Designing an antibody against a nuclear transport factor 2 family protein

The target was a nuclear transport factor 2 family protein from Actinomycetes.

Target sequence: MSTPTANKQLVIDFCDALFVPGGAEAAVGKYLSPNYIQHNPYAADGPDALAAFVNSALARNPQTRYELQRSAAEGDLVFVHWRMTTGPADRGTAVTEIFRIDGDRIVEHWDVMQAMPEQTVSEHPLF

Starting antibody Fv, numbered sequentially along each chain: VH: QVQLVQSGAEVKKPGESVKVSCKASGYTFTKYVMHWVRQAPGQGLEWMGWIAMKFDETQYNEKFKGRVTITADKSTSTAYMELSSLRSEDTAVYYCARDGGTDDYWGQGTTVTVSS VL: DIQMTQSPSSLSASVGDRVTITCKASQNIYKYLAWYQQKPGKAPKLLISSASTLQSGVPSRFSGSGSGTDFTLTISSLQPEDFATYFCQQNYSDSLTFGQGTKVEIK

Structure prediction before any mutation:
Amino acid sequence: MSTPTANKQLVIDFCDALFVPGGAEAAVGKYLSPNYIQHNPYAADGPDALAAFVNSALARNPQTRYELQRSAAEGDLVFVHWRMTTGPADRGTAVTEIFRIDGDRIVEHWDVMQAMPEQTVSEHPLF
Amino acid sequence: QVQLVQSGAEVKKPGESVKVSCKASGYTFTKYVMHWVRQAPGQGLEWMGWIAMKFDETQYNEKFKGRVTITADKSTSTAYMELSSLRSEDTAVYYCARDGGTDDYWGQGTTVTVSS
Amino acid sequence: DIQMTQSPSSLSASVGDRVTITCKASQNIYKYLAWYQQKPGKAPKLLISSASTLQSGVPSRFSGSGSGTDFTLTISSLQPEDFATYFCQQNYSDSLTFGQGTKVEIK
Repeated sequence: MSTPTANKQLVIDFCDALFVPGGAEAAVGKYLSPNYIQHNPYAADGPDALAAFVNSALARNPQTRYELQRSAAEGDLVFVHWRMTTGPADRGTAVTEIFRIDGDRIVEHWDVMQAMPEQTVSEHPLF
Repeated sequence: QVQLVQSGAEVKKPGESVKVSCKASGYTFTKYVMHWVRQAPGQGLEWMGWIAMKFDETQYNEKFKGRVTITADKSTSTAYMELSSLRSEDTAVYYCARDGGTDDYWGQGTTVTVSS
Repeated sequence: DIQMTQSPSSLSASVGDRVTITCKASQNIYKYLAWYQQKPGKAPKLLISSASTLQSGVPSRFSGSGSGTDFTLTISSLQPEDFATYFCQQNYSDSLTFGQGTKVEIK
């Protein structure tokens, strides 16, 4: 008896653990399926590839932060909207991530990203 | 190992309230959603609501018209379901159930009998 | 609320029979349907998630199919331990609903 809200809780717990410096291997081991499917064009399938990807990103930009903006869940899908910054001068990147859940494991992931443009028509922030 | 242990059987009169407890062990209580489901004699399963401790959120089946309250005590890893203004049709077995993973985990059930 | 309607309400079958139970949702729930087995005096047991995913330890004679609004549980060769009531349940939304159940009786 699984609910979309239970899946959302799982995904947010995973994301919180993943971006702790030094925490990526433990996080992917605890939350991801061994058969985790990655649709980001710059990363490979599997938990180890994600941990390596995250560790490499944090090594390049140690001040990387993800700030939760919005989240939603429906069926076995979880949608998370993040503000990602790589340091105090970074205006930010919008990251929308989609996770598919099977049981208590994350089994599949998609994302899209948009950097903050120099000029906007909208008076509102990207977030 | 995961266990959900519920409080004992209750006999009530119409108009009274009942509060059923569900003590969890063998897992991190606050990381999972807890459901309450009931079953009247000879009838099907009826979902009553859930509590998500991480978000301090609840959702209820509208059928109960605000008569159900689901709470949790994180310090004792115990969930509670309170049903007020009891009617004879509330006679049922009440289950707590943790969200699934690879296995469902259900309490043993608590029989509540409402008799006039 | 998403209504779940099961057919039949009950059935009688012999050991070795192929048994089919159907479940109809009042709206598109995609594949977000589970099947449960319940024996008298016991809590329900999850058999199938996501319409067709067999749970660990569940015998391979159980299978699920369907998507959208029409779903089927099949027992390919009924065994004595399969006498139980079967429920479908949608988890497309946070407001869960069960079908009314199908009682499977021997003979």

Every structure and effect described here came from comparing computed models, and nothing was measured.

The first step was light-chain Tyr32Asn/Asp94Trp/Leu96Asn. Tyr32 had rested on target Gly75 and Asp76, hydrogen-bonding to the latter. Asp94 had touched target Pro4 and hydrogen-bonded to Thr5, and Leu96 had met target Met1 and Thr3. In the prediction, the combination appeared highly detrimental to binding. The antibody could not be placed reliably, so no single replacement could be blamed.

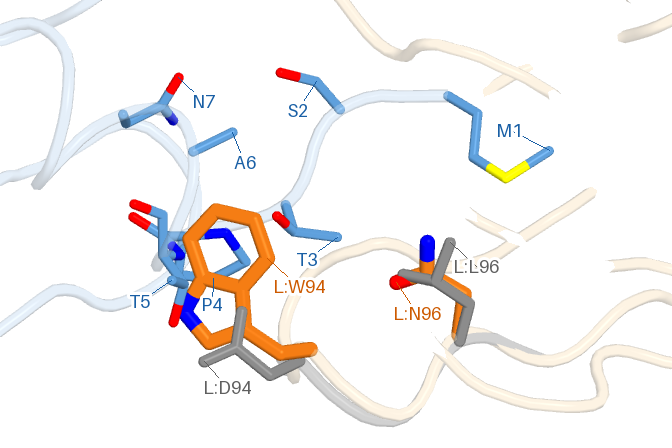
Light-chain Asp94Trp/Leu96Asn is laid onto the earlier pose near target Met1 to Asn7, with old side chains gray, new ones orange and target residues blue. The close-ups each come from a single predicted structure, whose polar contacts are dashed; the discussion ignores those that don't recur across predictions.

The next step joined heavy-chain Tyr32Ser, at a residue that had grazed target Gln9, to light-chain Tyr32His/Asp94Glu, again replacing the partners of target Asp76 and Thr5. Compared with the working design, still the starting antibody, this set was predicted to reduce affinity greatly. Again no dependable pose emerged. Both discarded sets altered light-chain Tyr32 and Asp94, suggesting that at least one position was sensitive.

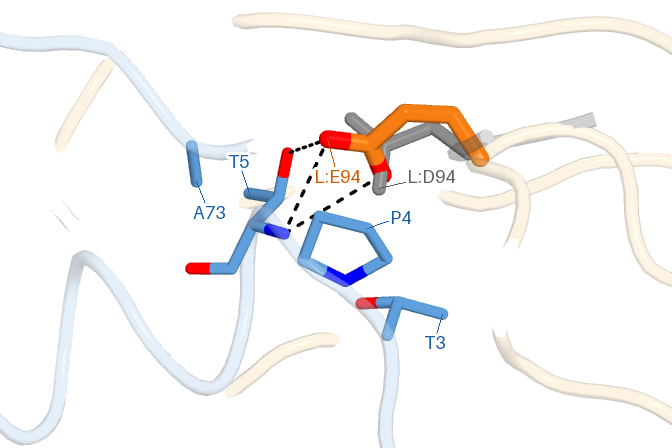
Light-chain Asp94Glu is shown with target Thr3, Pro4 and Thr5.

Heavy-chain Lys54Gly removed a CDR-H2 side chain that had lain against target Gln9, Ile12 and Asp13 and formed salt bridges with Asp13 and Asp16. The variant probably bound much more strongly, according to the model, and became the working design. Gly54 only brushed target Gln9. Heavy-chain Lys31 traded its backbone hydrogen bond to target Gln9 for packing against Asp13, and heavy-chain Thr102 reached target Asp104. Exposed salt bridges often contribute little, and glycine may have let the loop settle better against the helix.

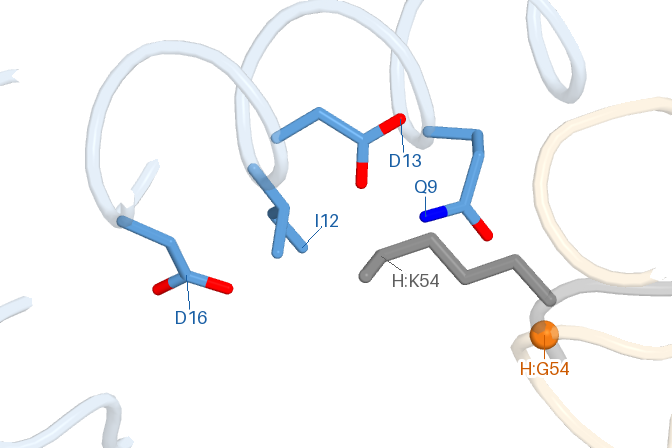
Heavy-chain Lys54Gly is shown with target Gln9, Ile12, Asp13 and Asp16.

Heavy-chain Gly54Asn/Phe55Val changed that glycine and its neighbour, whose ring had covered target Thr5, Lys8, Gln9 and Ile12. The pair appeared very damaging to predicted binding and was dropped. No trustworthy pose was available to explain this, though valine would hardly span the same stretch of helix, and asparagine might crowd the loop.

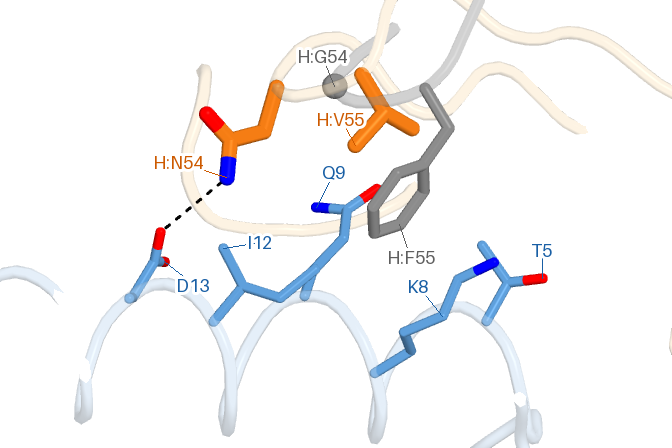
Heavy-chain Gly54Asn/Phe55Val is shown with target Thr5, Lys8, Gln9 and Ile12.

Heavy-chain Val33Met/Phe55Val replaced the same ring along with a CDR-H1 valine that had touched target Thr5 and Ala6. Relative to the working design, it was predicted to lower affinity sharply. The binding geometry was again uncertain. Phe55Val was the common suspect in these two rejected steps, although it was never tried alone.

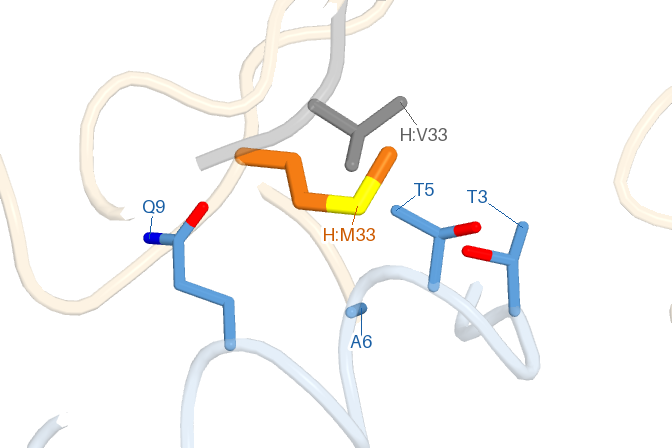
Heavy-chain Val33Met is shown with target Thr5, Ala6 and Gln9.

Light-chain Asn91Tyr replaced a CDR-L3 residue that had hydrogen-bonded to the backbone of target Ser2. The modelled variant probably bound about as strongly, and the working design stayed unchanged. Tyrosine leaned on target Ser2, perhaps making up in packing for the lost bond.

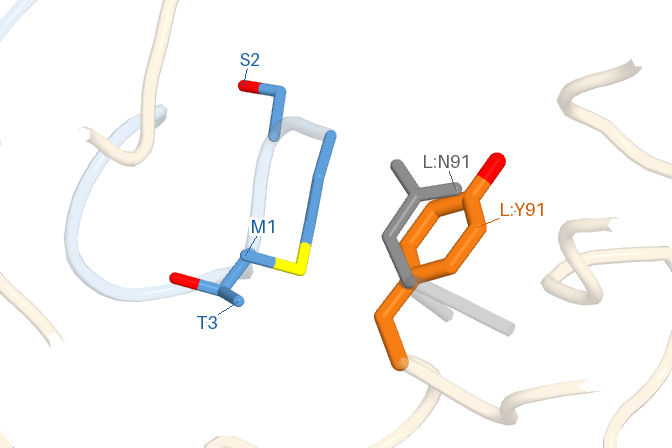
Light-chain Asn91Tyr is shown with target Met1, Ser2 and Thr3.

Light-chain Tyr32Leu/Asn91Tyr repeated that replacement and removed the CDR-L1 tyrosine that had hydrogen-bonded to target Asp76. The pair appeared beneficial to predicted binding and was carried forward. Leu32 lay against target Gly75 and Asp76, Tyr91 now met target Met1, and heavy-chain Glu57 gained a salt bridge to target Lys8. Since Asn91Tyr alone had been neutral, leucine likely made the difference, by itself or together with Tyr91. The hydrogen bond to target Asp76 seemed dispensable.

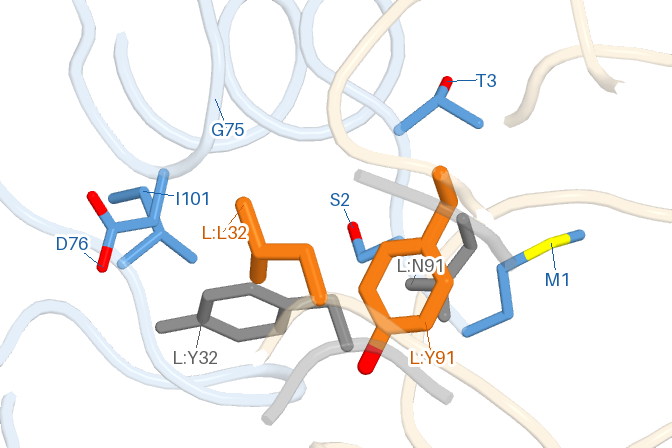
Light-chain Tyr32Leu/Asn91Tyr is shown with target Met1, Ser2, Gly75 and Asp76.

Heavy-chain Thr30Ile/Thr102Arg came with light-chain Ser93Met. Thr102 had contacted target Gly103 and Asp104, while Thr30 and Ser93 had merely skimmed target Gln9 and Pro4, respectively. Compared with the working design, the set was predicted to roughly preserve affinity, and it was not adopted. Arg102 formed a salt bridge with target Asp104, while the other new residues stayed peripheral. The cost of shedding water from the charges may have offset their attraction.

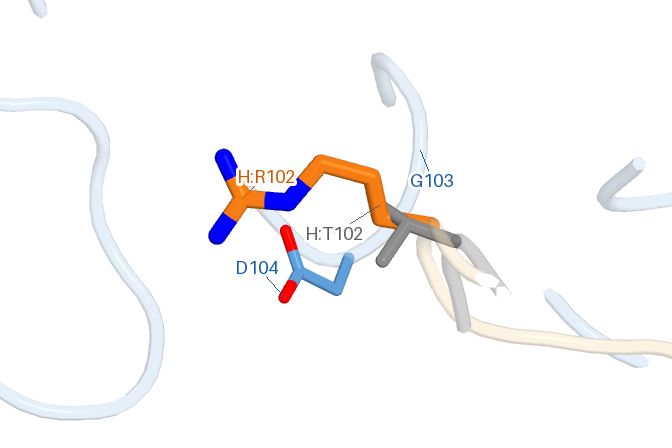
Heavy-chain Thr102Arg is shown with target Gly103 and Asp104.

The following step combined heavy-chain Trp50Leu/Thr102Arg with light-chain Ser93Met. Trp50, in CDR-H2, had pressed against target Thr5. This variant probably bound more strongly, by the prediction, and all three replacements entered the working design. Leu50 had no lasting target contact, Arg102 and Met93 made only glancing ones, and the bridge from heavy-chain Glu57 to target Lys8 disappeared. The contacts did not explain the gain. Trp50Leu was a plausible source, but the previous step also differed by carrying heavy-chain Thr30Ile.

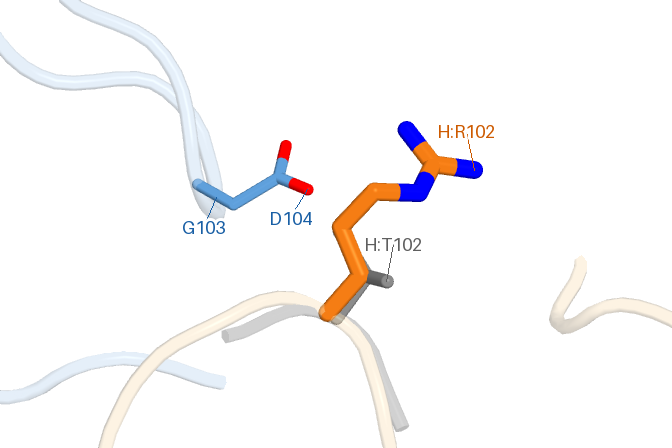
Heavy-chain Thr102Arg is shown in this variant beside target Gly103 and Asp104.

Heavy-chain Gly101Pro altered a CDR-H3 glycine that had lightly touched target Met1, Ser2, Gly103 and Asp104. It appeared detrimental to modelled binding and was set aside. Proline packed against target Gly103 and Asp104, and other contacts formed, but heavy-chain Lys31 and Phe55 lost their packing on target Asp13 and Thr5, respectively. A stiffer loop may have shifted the antibody on the helix.

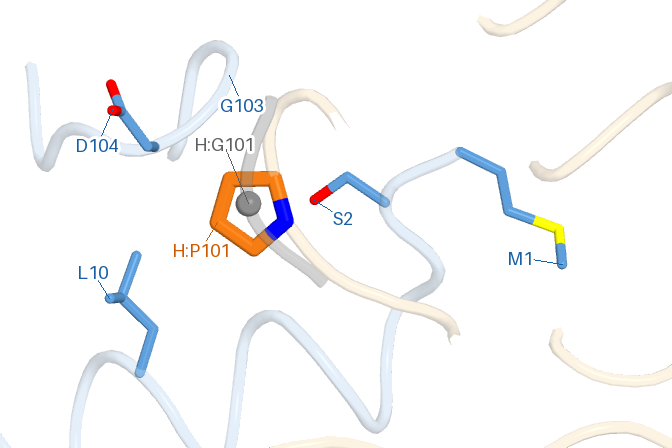
Heavy-chain Gly101Pro is shown with target Met1, Ser2, Gly103 and Asp104.

Heavy-chain Thr30Ile, at the fringe near target Gln9, was next paired with light-chain Leu32Phe, where leucine had covered target Gly75 and Asp76. Against the working design, the pair was predicted to reduce affinity and was not kept. Both positions retained their contacts, but heavy-chain Phe55 slipped off target Thr5. Either the larger ring or the isoleucine could have nudged the pose.

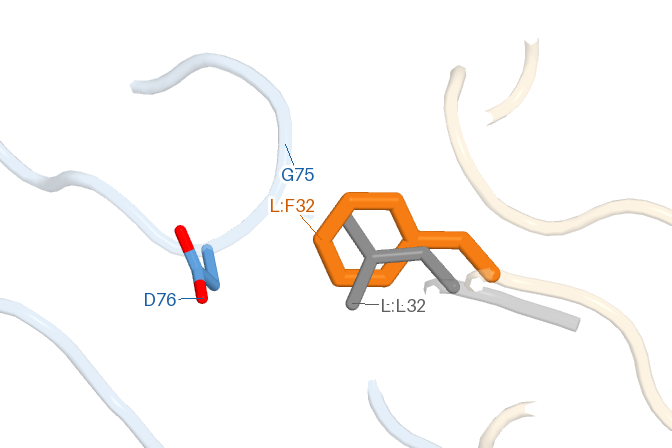
Light-chain Leu32Phe is shown with target Gly75 and Asp76.

Heavy-chain Gly100Lys put a long side chain where glycine had grazed target Met1, Ser2 and Ala6. The variant probably bound less strongly in the model and was discarded. Lysine reached target Leu10, and further contacts appeared elsewhere. These apparently did not repay the cost of confining a charge or losing glycine's flexibility.

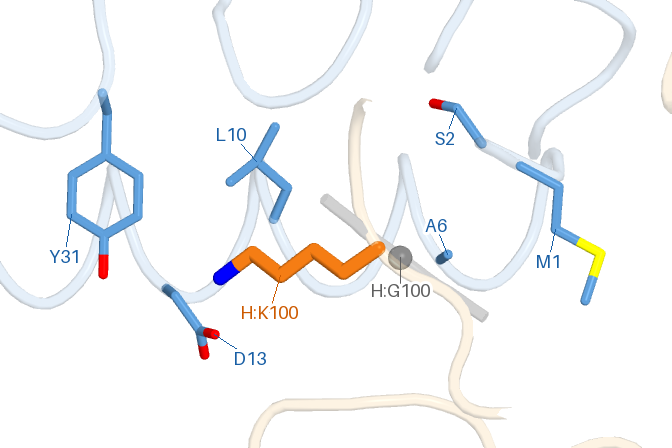
Heavy-chain Gly100Lys is shown with target Met1, Ser2, Ala6 and Leu10.

Heavy-chain Asp99Gln replaced a CDR-H3 aspartate that had nestled against target Met1 and Thr3, hydrogen-bonding to the threonine's backbone and side chain. It appeared severely detrimental to computed binding and was rejected. Glutamine kept the packing but lost those hydrogen bonds, plausibly because it was too long for their geometry.

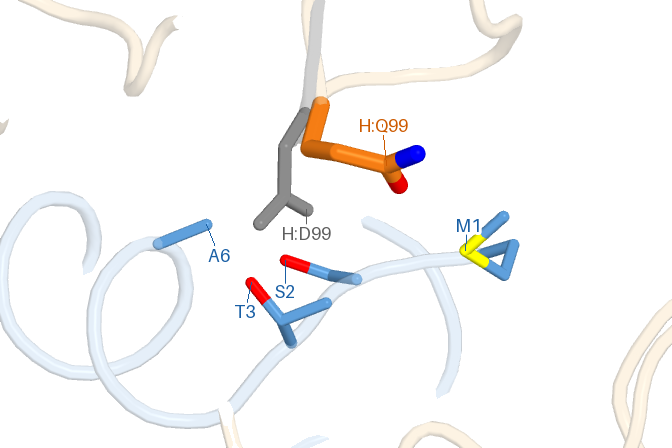
Heavy-chain Asp99Gln is shown with target Met1, Ser2, Thr3 and Ala6.

Heavy-chain Asp99Asn gave this partner of target Thr3 a neutral side chain of similar size. Compared with the working design, it was predicted to reduce affinity, though less than glutamine had, so aspartate stayed. Asparagine kept hydrogen bonds to target Thr3 and bonded to the Met1 backbone, while heavy-chain Phe55 lost its hold on target Thr5. Together, these steps suggested that both length and negative charge mattered, perhaps because the target's amino terminus lay nearby.

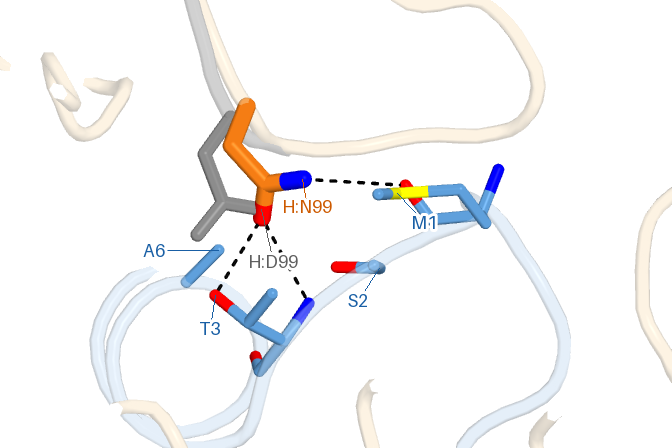
Heavy-chain Asp99Asn is shown with target Met1, Ser2, Thr3 and Ala6.

Heavy-chain Glu57Thr changed a residue that by then scarcely reached target Lys8. The variant probably bound about as strongly, as modelled, and was not carried forward. Threonine made no persistent target contact, consistent with the intermittent salt bridge here having contributed little.

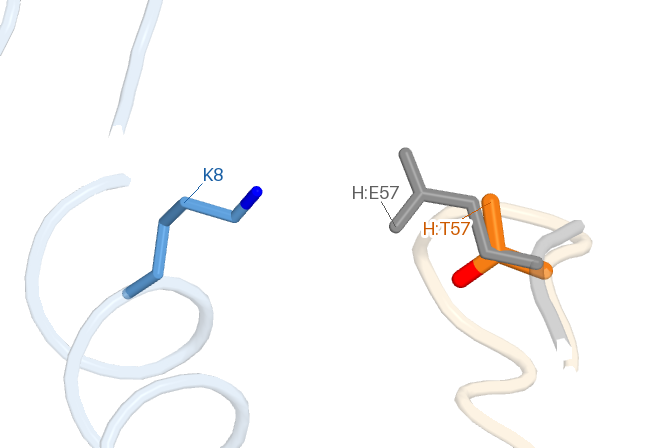
Heavy-chain Glu57Thr is shown with target Lys8.

The best design carried heavy-chain Trp50Leu/Lys54Gly/Thr102Arg and light-chain Tyr32Leu/Asn91Tyr/Ser93Met. It had a confidently modelled interface and was predicted to bind far better than the starting antibody.

Final sequence: VH: QVQLVQSGAEVKKPGESVKVSCKASGYTFTKYVMHWVRQAPGQGLEWMGLIAMGFDETQYNEKFKGRVTITADKSTSTAYMELSSLRSEDTAVYYCARDGGRDDYWGQGTTVTVSS VL: DIQMTQSPSSLSASVGDRVTITCKASQNIYKLLAWYQQKPGKAPKLLISSASTLQSGVPSRFSGSGSGTDFTLTISSLQPEDFATYFCQQYYMDSLTFGQGTKVEIK

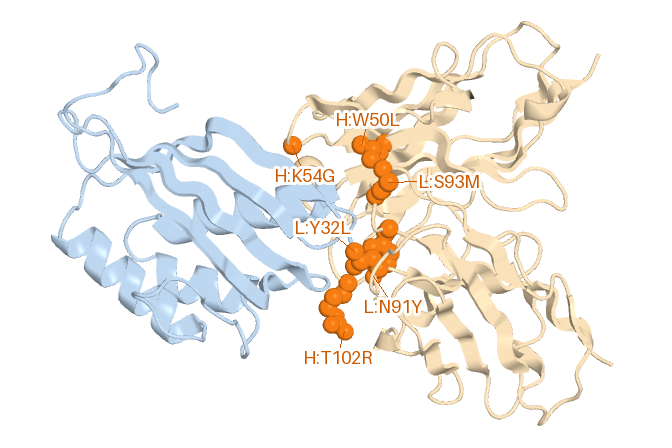
The final complex shows the target in pale blue and the antibody in pale orange, with the changed side chains as orange spheres.

The predictions favored a binder that held the target's amino terminus, the helix after it and the Glu74 to Asp76 turn. On the heavy chain, this meant a short, acidic Asp99 at target Thr3, with Val33 and the aromatic Phe55 along the helix. Glycine was preferred at heavy-chain positions 54, 100 and 101. On the light chain, Leu32 and Tyr92 covered the turn, Tyr91 met target Met1, and Asp94 hydrogen-bonded to target Thr3 and Thr5, although their separate contributions were mostly untested.

The predictions disfavored lengthening or neutralizing heavy-chain Asp99, adding bulk or rigidity at those glycines, and combinations that replaced heavy-chain Phe55 or light-chain Asp94. Salt bridges at the rim brought no dependable gain, and the fit of the loops seemed to matter more than added contacts.